The target was an HMA domain-containing protein from Alphaproteobacteria.

Target sequence: MKKFKNAILMTTLLIGLSLTSNMAFANTPSQALVTVNGLVCDFCARALDKVFTKQEAVEDIDVNLDTKLITIDFKPEQSLEEEKIKELITDSGYDVVDVEFKE

Starting nanobody, numbered sequentially along the chain: QVQLVESGGGLVQVGGSLRLSCVVSGSISDDYDIGWYRQAPGKRREMVADITSDGSTDYAGSVKGRFTISRDNAKKTSYLQMNNVKPEDTGVYYCRLVGYNIYWGQGTQVTVSS

All structures and binding outcomes here are computed predictions, and none was checked by experiment.

The first mutant carried Ile102→Phe in CDR3. The isoleucine lay along the target's Ile61, Asp62 and Val63 strand, sharing a backbone hydrogen bond with Val63. The predicted binding outlook was strongly negative. The mutant found no reliable placement, leaving no contacts to explain the loss, though the ring may have been hard to accommodate in this sequence. The starting design remained the template, the best design so far and the basis of the next mutant.

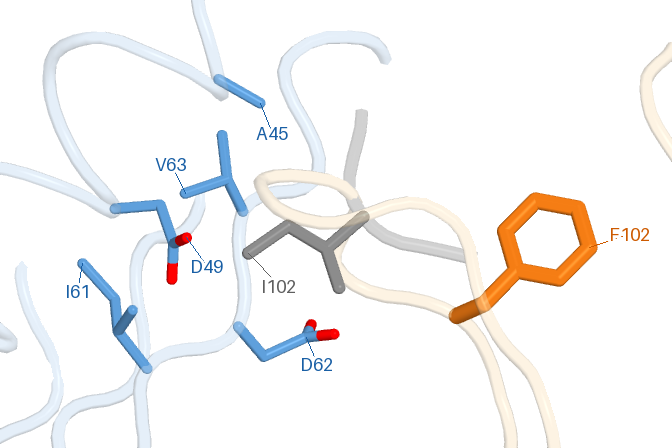
Ile102→Phe on the template's pose beside target Ile61, Asp62 and Val63, with the old side chain gray, the new one orange and target residues blue. These views use one predicted model apiece and draw its polar contacts as dashes; a bond that most other predictions lack is treated as absent in the text.

Val98→Trp changed a CDR3 residue that rested against Ala45, Arg46 and Asp49 on the target's helix. The predicted call was better. Tryptophan kept those contacts and added a hydrogen bond to Asp49, while the binder's Asp50 gained a salt bridge to target Arg46. The indole probably suited the site by offering both a broad face and a donor for the carboxylate. This mutant became the template.

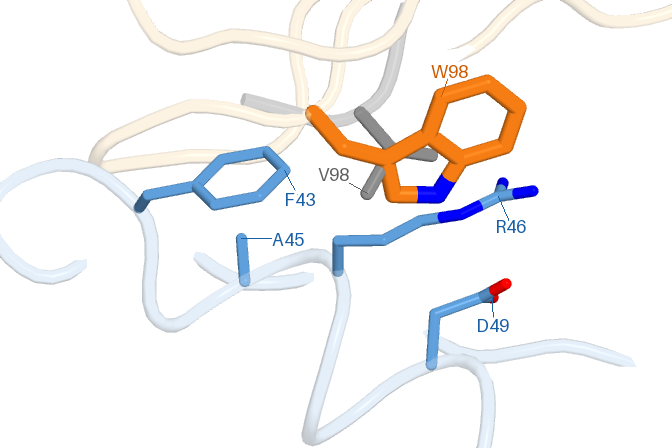
Val98→Trp with target Phe43, Ala45, Arg46 and Asp49.

Asp50→Tyr and Ile102→Val came together. Asp50, in CDR2, held the salt bridge to target Arg46, and Ile102 lined the target's strand. With both applied, predicted binding was greatly reduced. No dependable complex emerged. Losing the charge pair or shrinking the strand contact could each have hurt, but their effects could not be separated.

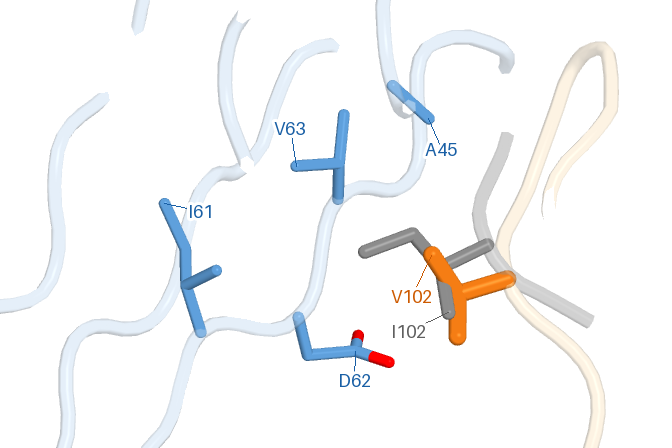
Ile102→Val with target Ala45, Ile61, Asp62 and Val63.

Ser29→Trp altered a CDR1 residue that had no consistent contact with the target. The modelled interaction suffered badly, and the binder's position became uncertain. The contacts offered no explanation, although so large a side chain may have crowded the interface edge or disturbed CDR1.

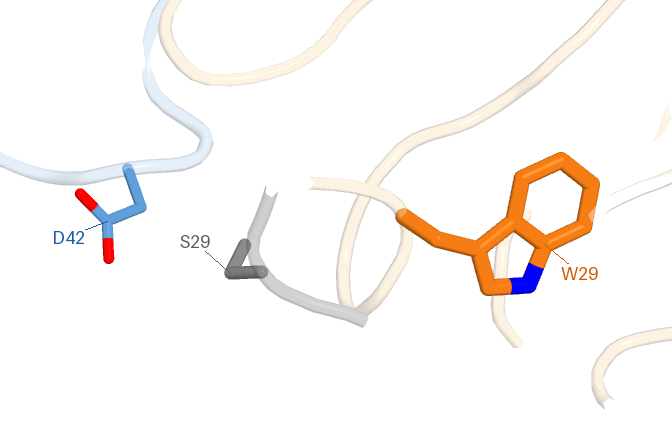
Ser29→Trp on the template's pose near target Asp42.

Asp33→Arg reversed the charge of a CDR1 residue that lay against target Arg46 and formed a salt bridge with it. Its predicted effect was to reduce binding sharply. The new arginine still touched Arg46 but paired with target Asp49, and the binder shifted. The salt bridges from binder Asp50 to target Arg46 and from binder Arg96 to target Asp49 both disappeared. The new pairing apparently came at the expense of the existing charge network.

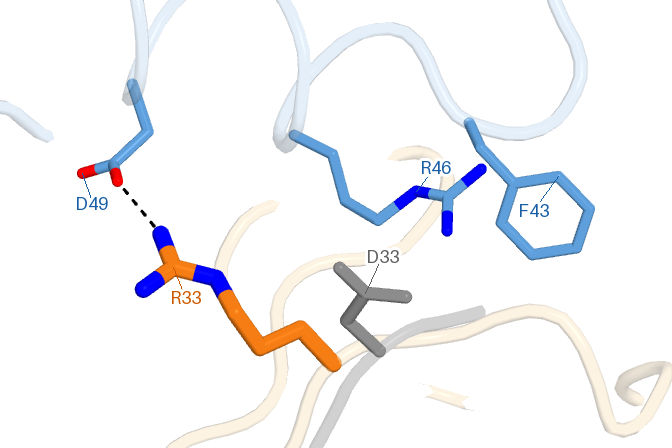
Asp33→Arg with target Phe43, Arg46 and Asp49.

Trp98→Phe replaced the indole that covered target Ala45, Arg46 and Asp49 and hydrogen-bonded to Asp49. Versus the template, this mutant was predicted to bind worse. Phenylalanine retained contact with Arg46 and Asp49 but lost Ala45 and the hydrogen bond, although binder Tyr100 picked up target Val40. An aromatic ring alone seemed insufficient, suggesting that tryptophan's donor or its greater size mattered.

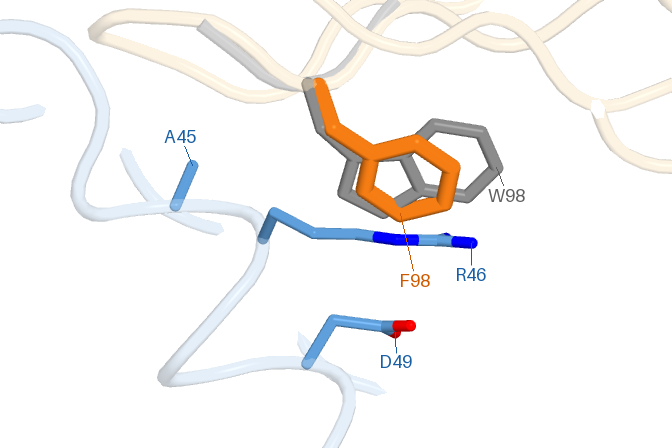
Trp98→Phe with target Ala45, Arg46 and Asp49.

Tyr100→Glu changed a CDR3 residue that sat against Asp42 and Leu65 in the target's loops. The computed outlook for binding was very poor. No trustworthy binding mode was found. The mutation would have placed a carboxylate near target Asp42 and Asp66, making repulsion a plausible cause.

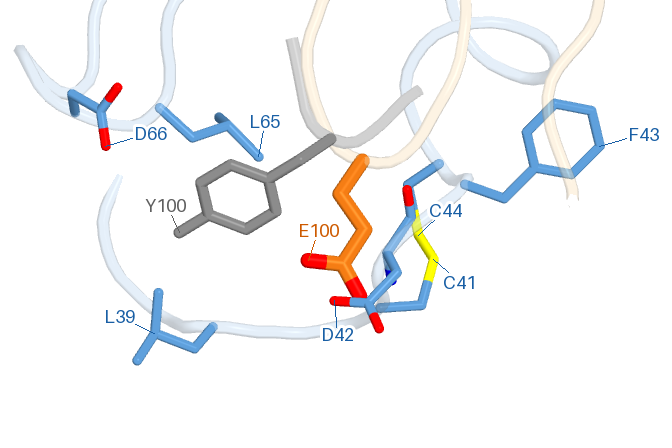
Tyr100→Glu on the template's pose among target Cys41, Asp42, Leu65 and Asp66.

The next mutant combined Asp33→His with Tyr100→Met. Asp33 paired with target Arg46, and Tyr100 touched target Asp42 and Leu65. The predicted call was far worse. The binder did not settle convincingly on the target. Histidine could not supply the negative charge and methionine lacked the ring and hydroxyl, so either mutation might have been responsible.

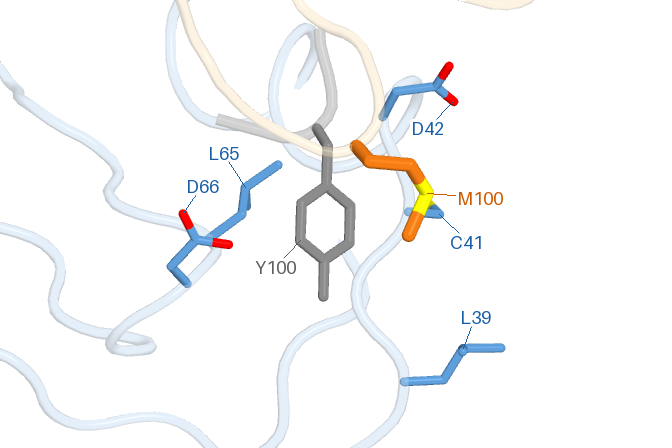
Tyr100→Met with target Cys41, Asp42, Leu65 and Asp66.

Tyr100→Asp again replaced the ring lying against target Asp42 and Leu65. With it applied, binding was expected to be much weaker. As with glutamate, the complex could not be modelled reliably. The same result from acids of different lengths suggested that negative charge was unwelcome here, though both also removed the tyrosine's packing.

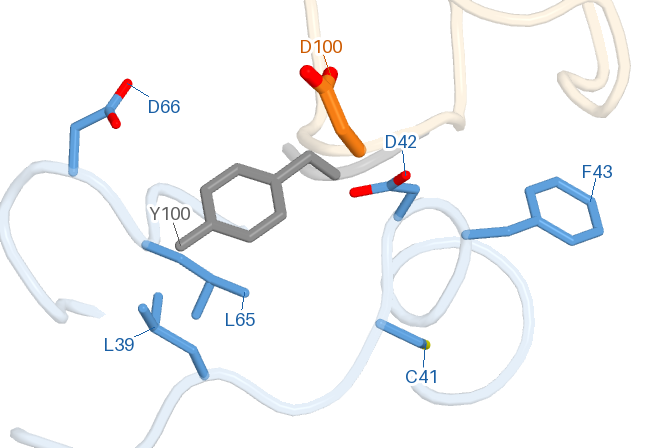
Tyr100→Asp on the template's pose among target Cys41, Asp42, Leu65 and Asp66.

Trp98→Glu put an acid in place of the residue that covered the target's helix and hydrogen-bonded to its Asp49. The predicted interaction suffered heavily. Glutamate still touched Arg46 and Asp49, but its charge now sat close to that of Asp49. Binder Asp31 and Ser53 gained polar contacts with target Arg46, and binder Asp33 paired with target Lys50, while binder Asp50 lost its bridge to Arg46. Those gains apparently could not offset the repulsion and the missing indole.

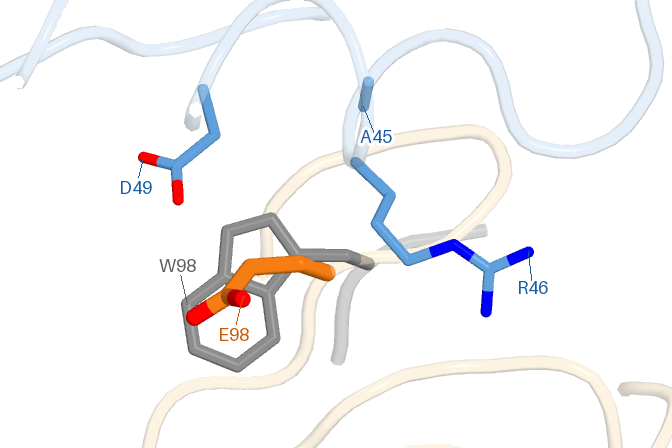
Trp98→Glu with target Ala45, Arg46 and Asp49.

Asp33→Glu was paired with Ile102→Phe. The old residues held the salt bridge to target Arg46 and the contact along target Ile61 to Val63, respectively. Together they did essentially nothing to predicted binding, and the template was retained. Glutamate preserved the salt bridge. Phenylalanine kept the strand contacts and backbone hydrogen bond while reaching target Ala45 and Asp49, and binder Trp104 hydrogen-bonded to target Asp60. Phe102 was therefore tolerated here, unlike in the first mutant. Since both Trp98 and Glu33 were now present, neither could be credited with the difference.

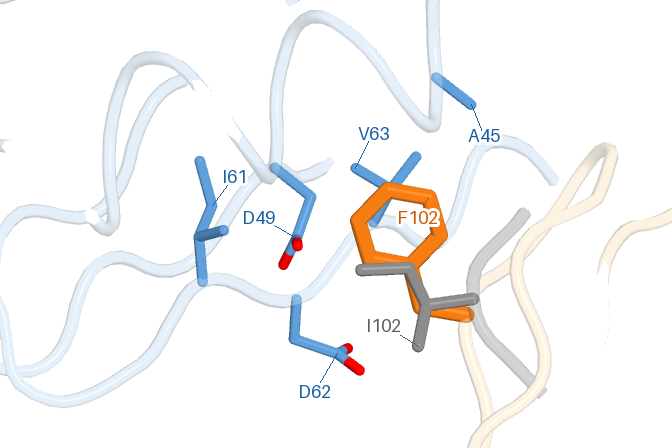
Ile102→Phe with target Ala45, Asp49, Ile61, Asp62 and Val63.

Tyr100→Arg placed a positive charge where tyrosine had touched target Asp42 and Leu65. Versus the template, it was predicted to bind better. Arginine lay against target Val40 and Asp42, made a backbone hydrogen bond with Asp42 and formed a salt bridge with target Asp66. Charge complementarity was the likely reason, consistent with the losses from both acids at this position. This mutant became the template, carrying Trp98 and Arg100.

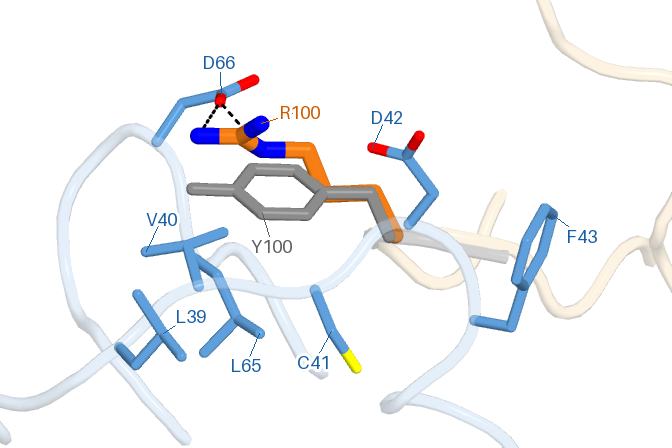
Tyr100→Arg with target Val40, Asp42, Leu65 and Asp66.

Asp33→Gln removed the charge from the residue paired with target Arg46. The predicted binding outlook was negative. Glutamine still leaned on Arg46, but the salt bridge was gone. Because the similarly sized glutamate had kept that bridge in an earlier mutant, the loss probably reflected charge more than length.

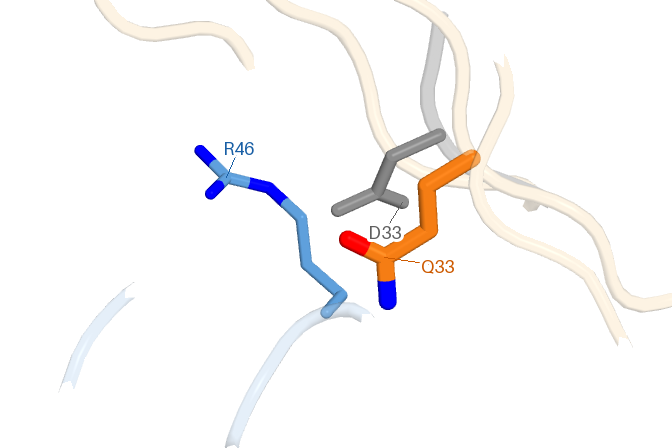
Asp33→Gln with target Arg46.

Ser29→Gly removed a side chain that only grazed target Asp42 in this template. The predicted call was no real difference, and serine stayed. Glycine made no lasting contact with the target. The serine apparently contributed little, so the earlier loss with tryptophan more likely came from added bulk.

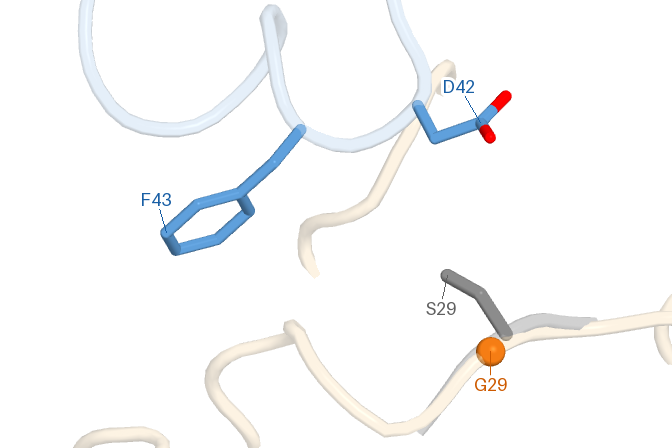
Ser29→Gly near target Asp42 and Phe43.

Gly99→Ser added a small side chain to a CDR3 residue whose backbone hydrogen-bonded to the backbone of target Cys44 and Ala45. With it applied, predicted binding was maintained. Serine kept the same bonds and added no contact, which suggested that this position worked through its main chain. The template kept glycine.

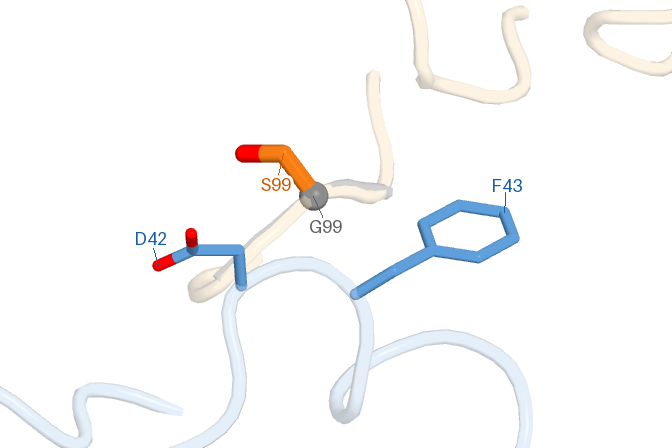
Gly99→Ser near target Asp42 and Phe43.

Trp98→Thr and Asn101→Leu were introduced together in CDR3. Trp98 touched target Arg46 and hydrogen-bonded to target Asp49. Asn101 rested on target Asn64 and hydrogen-bonded to the target's Asp66 and Leu65 backbone. The modelled interaction suffered severely, with no credible docked arrangement. Threonine offered much less surface than tryptophan, and leucine's side chain could not form hydrogen bonds, but the share of each in the loss was unknown.

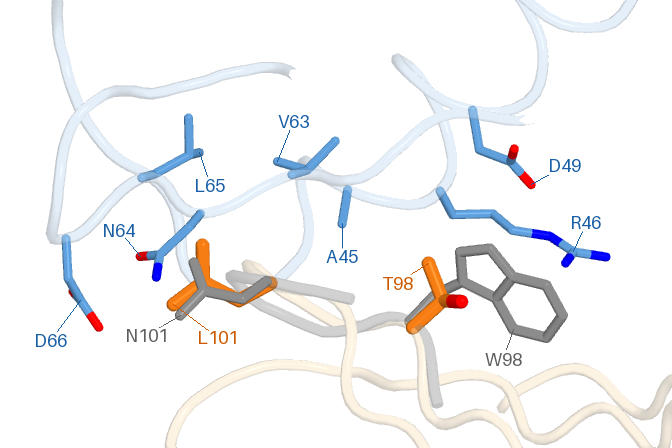
Trp98→Thr and Asn101→Leu on the template's pose with target Arg46, Asp49, Asn64, Leu65 and Asp66.

Another mutant combined Asp31→Val in CDR1 with Arg96→Lys in CDR3. Asp31 lay against target Phe43, while Arg96 formed a salt bridge with target Asp60 and a hydrogen bond to the target's Ile61 backbone. The pair's predicted effect was to improve binding. Valine kept the Phe43 contact, and lysine paired with target Asp49 instead. The binder's framework Arg45 took over Asp60, and its Ile102 gained contact with Asp49. A nonpolar partner may have suited Phe43 better, and the rearranged salt bridges may also have helped, but neither mutation was tested alone. Both were kept.

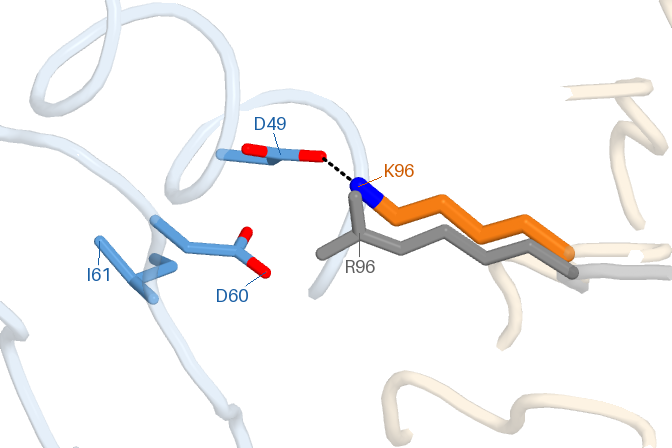
Arg96→Lys with target Asp49, Asp60 and Ile61.

That mutant was the best overall, carrying Asp31→Val, Arg96→Lys, Val98→Trp and Tyr100→Arg. It was predicted to bind far better than the starting design, with a confidently modelled interface.

Final sequence: QVQLVESGGGLVQVGGSLRLSCVVSGSISDVYDIGWYRQAPGKRREMVADITSDGSTDYAGSVKGRFTISRDNAKKTSYLQMNNVKPEDTGVYYCKLWGRNIYWGQGTQVTVSS

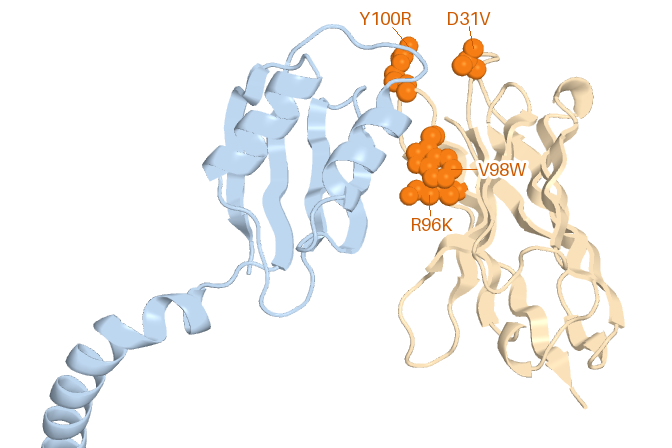
The final complex, with the target pale blue, the binder pale orange and the side chains that differ from the start as orange spheres.

The predictions favored a binder whose CDR3 ran between the target's helix and strand and matched the surrounding charges. Position 98 did best as tryptophan, covering target Arg46 and hydrogen-bonding to target Asp49. Position 100 did best as arginine, which in the final model paired with both target Asp42 and Asp66. Gly99, Arg100 and Ile102 supplied backbone hydrogen bonds, and Asn101 held the target's Leu65 and Asp66 loop. Position 99 tolerated serine, whereas isoleucine remained the safer choice at 102 because phenylalanine depended on context.

Around that core, the models favored an acid at binder position 33 facing target Arg46, supported by binder Asp50. The binder's Lys96, Arg44 and Arg45 met the target's Asp49, Glu59 and Asp60, respectively. Valine at 31 against target Phe43 was favored, though the evidence covered it only together with Lys96. The predictions argued against acids at 98 or 100, a neutral or positive residue at 33, a smaller replacement for Trp98, and a bulky side chain at 29.